Side-chain replacements in a minibinder against a PqqD family protein

The target was a PqqD family protein from Gemmatimonadota, or possibly one domain of it. Its site consisted of strands bearing several hydrophobic side chains, along with neighbouring loops and helices.

Target sequence: MSDPASRSSTPKVSPDVLTAHLEGEAVLLQLETKEYYRLNETGAAIWKGLERGLDVPAIVIALTEEFDVAPEAARMEVERVLVELRERGLLEG

Starting minibinder, 85 residues: QETERLTAEEAAEEMEEAAEEAAEQDPEAAEAHLNAEEIDYNFTNEPHPLLYVFFLIRNGEVYLLIFVRNPDGTWTKYTLTRPLQ

All structures and outcomes here were computed, not measured. Each mutant was made from the best design so far, called the baseline, and compared with it.

1. V62F replaced a valine on the binder's third strand that touched target Leu31. With this replacement, predicted binding stayed about flat, and the baseline was unchanged. The phenylalanine reached target Leu18 and Leu29 as well, but binder Leu80 lost its contact with Leu18, so the larger ring may simply have traded one hydrophobic contact for another.

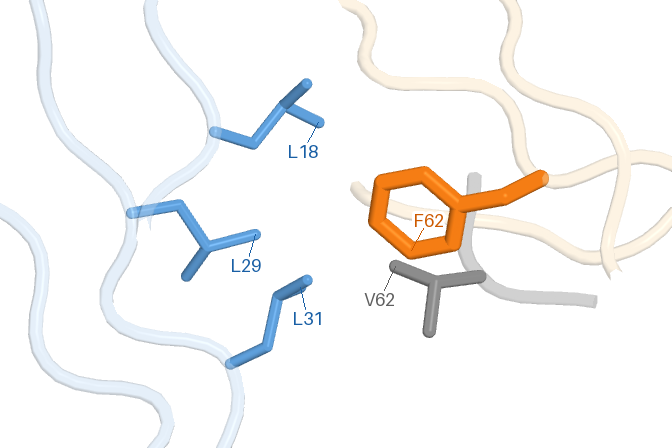
V62F beside target Leu18, Leu29 and Leu31, with the old side chain gray, the new one orange and target residues blue. Each close-up shows one of several predicted models, with close polar atoms joined by dashes; the text goes by what most predictions agree on, which may be fewer bonds.

2. E37P+V53A changed a binder loop and the second strand. Glu37 had made backbone hydrogen bonds to target Tyr36 and Arg38, touched Tyr37 and formed a salt bridge with Arg88, while Val53 lay against target Tyr36. For this mutant, binding was expected to be stronger, and it became the baseline. Pro37 had no consistent target contact, and Ala53 still met Tyr36. The contacts did not explain the gain. Proline may have stiffened the loop, but neither replacement was tested alone.

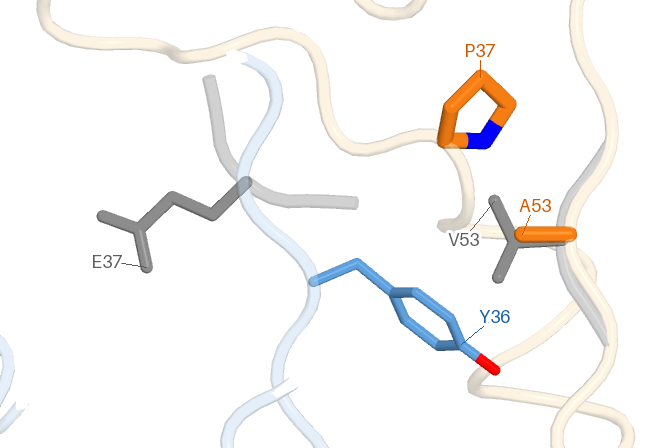
E37P+V53A near target Tyr36, with the old binder superimposed on the new pose.

3. Q1R altered the binder's first residue, a loop glutamine hydrogen-bonded to the backbone of target His21. The mutant was predicted to be the weaker binder, so Gln1 stayed. Arginine found no stable partner on the target, which suggested that the lost hydrogen bond had been useful despite its place at the end of the chain.

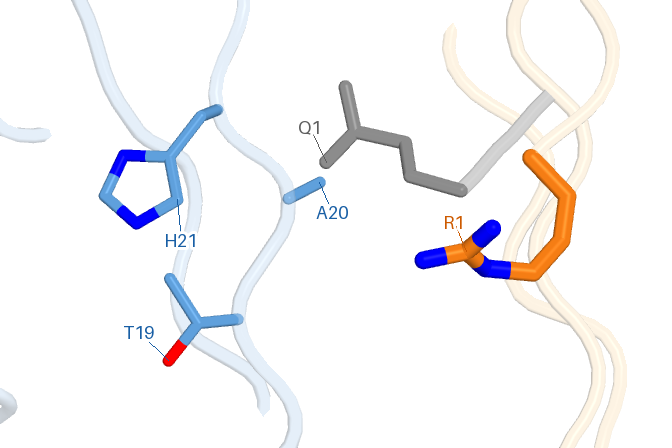
Q1R with target Thr19, Ala20 and His21.

4. E38V+Y78R replaced binder Glu38, a loop residue that grazed target Arg38, and binder Tyr78, which rested on target Leu22 from the fourth strand. As far as predicted binding went, the pair was detrimental and was dropped. Val38 still only grazed Arg38, while Arg78 kept the Leu22 contact and added a salt bridge to target Glu23. Binder Gln1, however, lost its hydrogen bond. That loss or the missing aromatic ring may have outweighed the new charge pair, though the two replacements could not be separated.

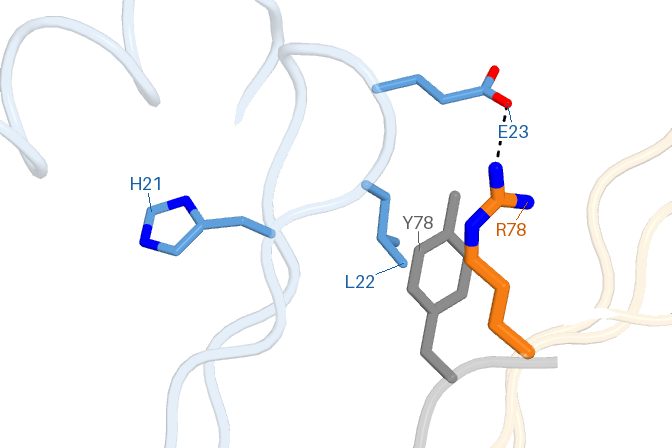
Y78R with target His21, Leu22 and Glu23.

5. L64I changed a leucine on the binder's third strand that contacted target Leu18, Leu29 and Tyr36. When it went in, predicted affinity fell sharply, and Leu64 was retained. The mutant could not be placed reliably on the target, leaving no new contacts to interpret. Isoleucine matches leucine in size but branches closer to the backbone, so this spot probably depended on shape as well as hydrophobicity.

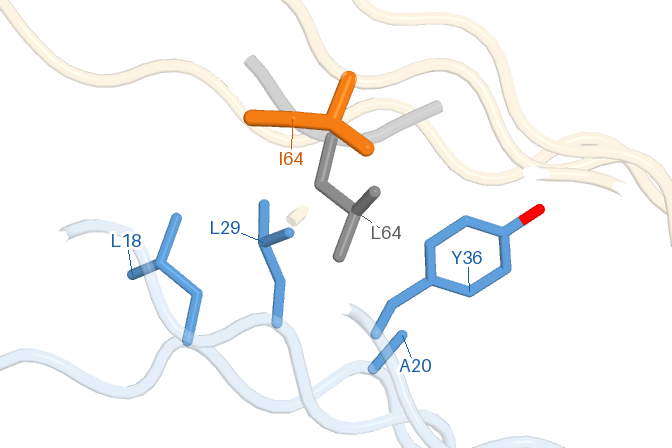
L64I with target Leu18, Ala20, Leu29 and Tyr36.

6. F43V shortened a binder loop residue that had touched the target in the starting design but had no consistent contact in the baseline. With valine there, computed binding stayed about level, and the replacement was not kept. Val43 brushed target Asn40, and nearby binder residues Asp40 and Tyr41 picked up contacts. The ring was apparently contributing little in this background.

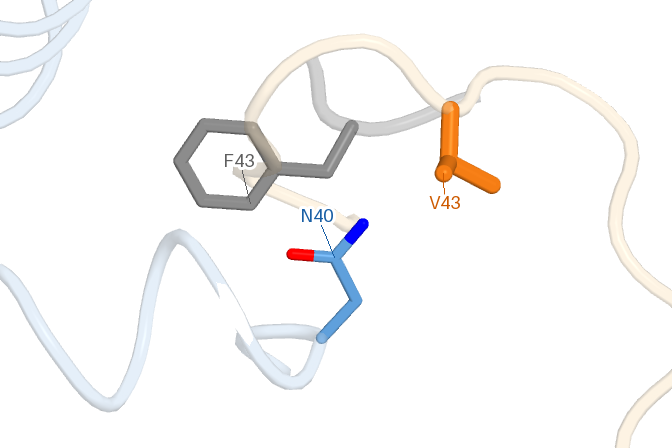
F43V near target Asn40, with the old binder superimposed on the new pose.

7. I66A trimmed an isoleucine on the binder's third strand that sat against target Leu22 and Val27. For this mutant, binding was expected to be weaker than the baseline's, and it was set aside. Alanine only just reached Leu22 and no longer met Val27, while binder Leu64 lost target Leu29. A lone methyl group was probably too little to cover this hydrophobic patch.

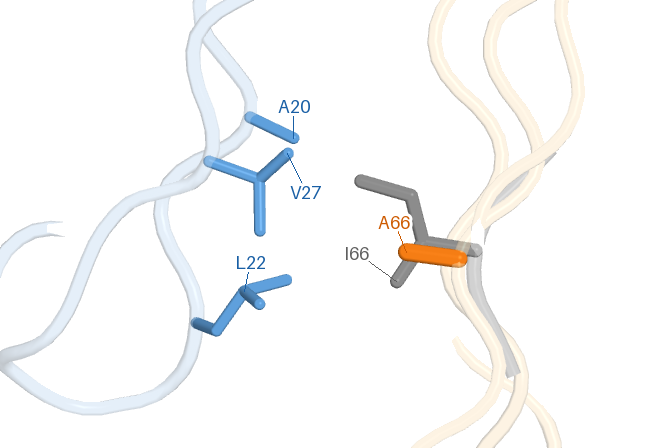
I66A with target Ala20, Leu22 and Val27.

8. R58K exchanged one positive side chain for another on the binder's second strand, where arginine had no lasting target contact. The mutant was modelled as neither stronger nor weaker, so the baseline stood. Lysine did not engage the target either, as seemed reasonable for a conservative change away from the interface. Binder Phe55, Leu64 and Leu80 lost some contact at no evident cost.

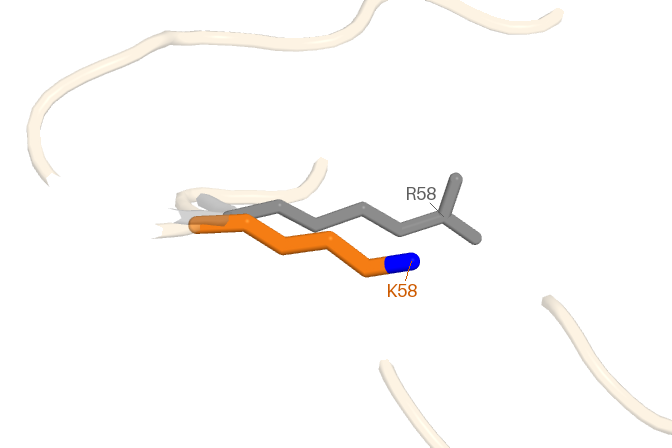
R58K, with no target residue close enough to be drawn.

9. E38L put a hydrophobic side chain in place of the binder's loop glutamate that lightly touched target Arg38. For predicted binding it was neutral, and Glu38 remained. Leucine lay more fully against Arg38, while binder Phe55 lost target Leu31. Extra nonpolar contact at this position seemed to offer no net benefit.

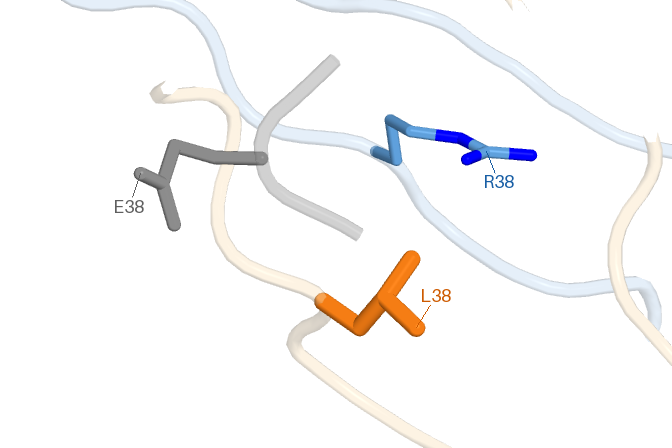
E38L near target Arg38, with the old binder superimposed on the new pose.

10. Q1T returned to the binder glutamine that bonded to the backbone of target His21. When threonine went in, predicted affinity fell, and the mutant was dropped. Thr1 held no regular target contact, and binder Arg82 lost target Leu31. Since both a longer and a shorter polar residue had given up the hydrogen bond, glutamine's particular reach and amide group probably mattered.

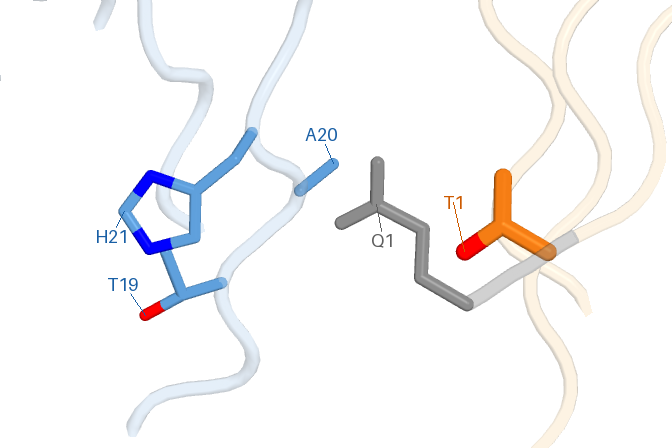
Q1T with target Thr19, Ala20 and His21.

11. F55R replaced a phenylalanine on the binder's second strand that touched target Leu29, Leu31 and Lys34 and made a backbone hydrogen bond to target Tyr36. With arginine there, predicted binding went up, giving a new baseline. Arg55 kept all of these except Leu31, and binder Leu51 gained target Val27. The contacts did not readily explain the result: arginine brought a positive charge near Lys34, and the Leu51 contact had also appeared in weaker mutants. Its long aliphatic stem may at least have stood in for the ring.

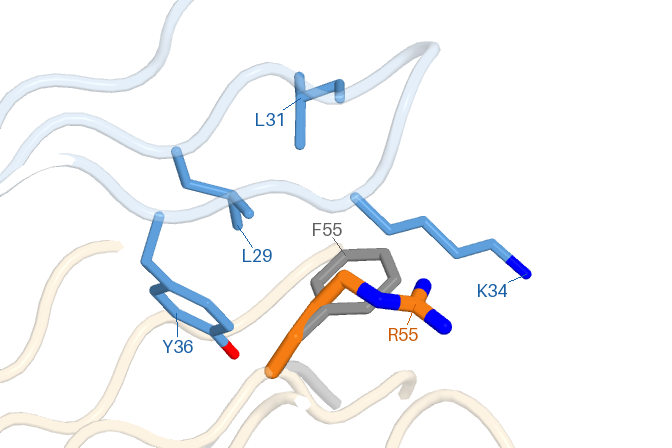
F55R with target Leu29, Leu31, Lys34 and Tyr36.

12. L80V shortened a leucine on the binder's fourth strand that lay against target Leu18 and Ala20. For this mutant, binding was expected to be stronger than the baseline's, and it was carried forward. Valine preserved both contacts, and binder Gln1 settled against target Ala20 and His21. Valine generally suits strands, and its smaller size may have let this edge of the binder sit closer.

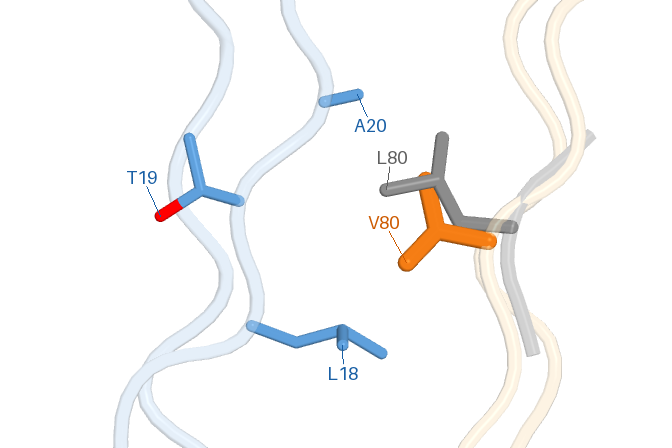
L80V with target Leu18, Thr19 and Ala20.

13. I66W enlarged binder Ile66, which by then touched target Ala20, Leu22 and Val27. The mutant was predicted to be by far the weaker binder and was discarded. No dependable bound arrangement emerged. The likeliest inference was that tryptophan's rigid double ring could not fit between the binder's strand and the target.

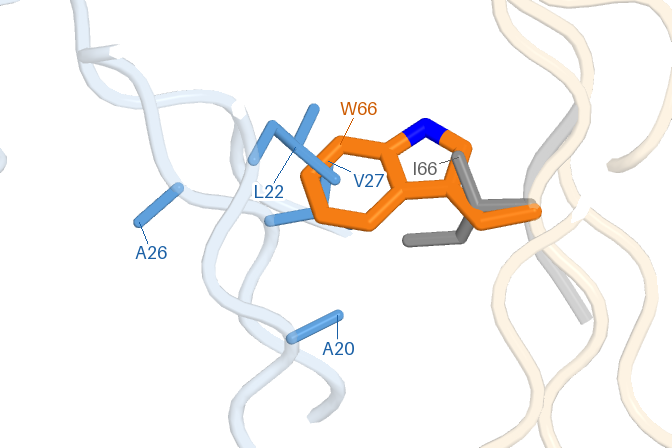
I66W superimposed on the earlier design's pose, with target Ala20, Leu22, Ala26 and Val27.

14. D40G removed the side chain of a binder loop aspartate that made only glancing contact with target Asn40. In terms of predicted binding it was beneficial, and it joined the baseline. Gly40 formed a backbone hydrogen bond to Asn40, binder Glu38 also bonded to that residue, and binder Pro37 came against target Tyr37 and Arg88. Glycine allows backbone angles that other residues disfavor, which may have helped the loop follow the target's surface.

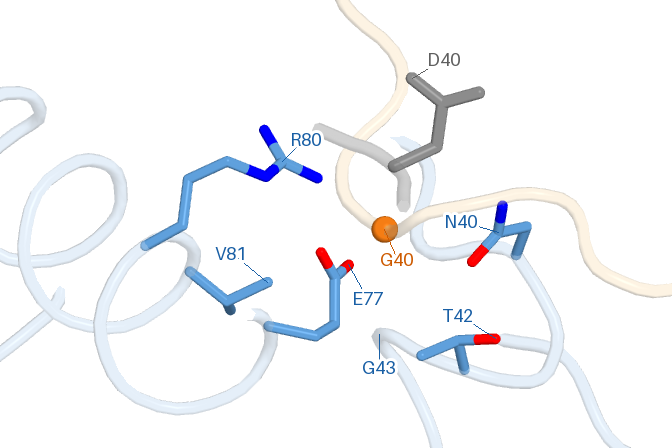
D40G with target Asn40, Thr42, Gly43, Glu77, Arg80 and Val81.

15. I66V took one carbon from the binder isoleucine that contacted target Ala20, Leu22 and Val27. When valine went in, computed affinity rose, and the mutant became the baseline. Val66 retained only the Val27 contact. Taken with alanine and tryptophan, which were tried on earlier baselines, this suggested a narrow size preference: enough side chain to reach Val27, but not enough to crowd the interface.

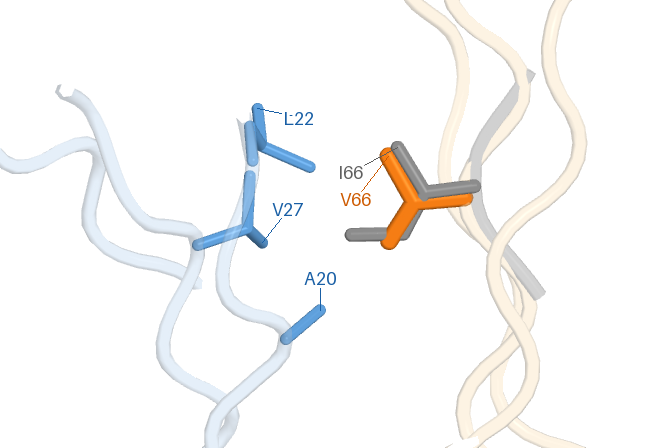
I66V with target Ala20, Leu22 and Val27.

16. I39L+G40D changed adjacent binder loop residues. Ile39 had nestled among target Tyr37, Leu39, Val81, Glu84 and Leu85, with backbone hydrogen bonds to target Arg38 and Asn40, and the Gly40 backbone had also bonded to Asn40. With both replacements, predicted binding went down, so neither was kept. The new leucine touched target Leu39 and Arg88 and kept only the Arg38 backbone bond, while Asp40 hydrogen-bonded to Asn40. Leucine appeared to fit the pocket less well, but the mutant also undid the favorable D40G, so I39L could not be blamed alone.

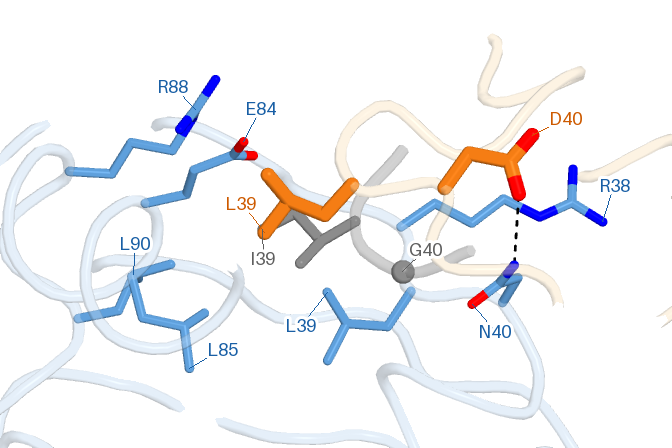
I39L+G40D with target Arg38, Leu39, Asn40, Glu84, Leu85, Arg88 and Leu90.

The best design overall was mutant 15, carrying E37P+D40G+V53A+F55R+I66V+L80V. It was predicted to bind far better than the start, and its interface was modelled with confidence.

Final sequence: QETERLTAEEAAEEMEEAAEEAAEQDPEAAEAHLNAPEIGYNFTNEPHPLLYAFRLIRNGEVYLLVFVRNPDGTWTKYTVTRPLQ

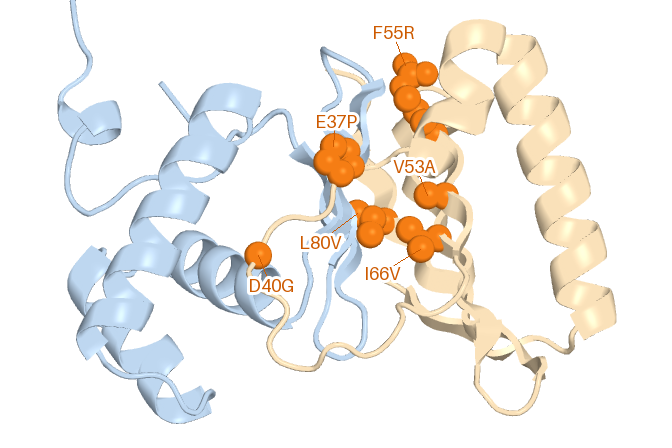
The whole final complex, with the target pale blue, the binder pale orange and side chains that differ from the start as orange spheres.

Against this target, the predictions favored modest, well-shaped hydrophobic side chains over target Leu18, Ala20, Val27 and Leu29. On the binder's strands, that meant leucine at 64 and valine at 66 and 80. Isoleucine at 64 and tryptophan at 66 were the choices most strongly disfavored, and alanine at 66 appeared too small. Binder position 55 did better with arginine than phenylalanine, for reasons that remained unclear.

Along target Tyr37 to Asn40, the predictions favored a binder loop held by backbone hydrogen bonds, with glycine at 40 and Ile39 reaching toward target Val81 and Leu85. Binder Pro37 and Ala53 were supported only as a pair, and the case for keeping Ile39 and Tyr78 also rested on double mutants. At the binder's first position, glutamine bonded to the backbone of target His21 was preferred over arginine or threonine. The replacements tried singly at binder positions 38, 43, 58 and 62 made little predicted difference, even where they added contacts.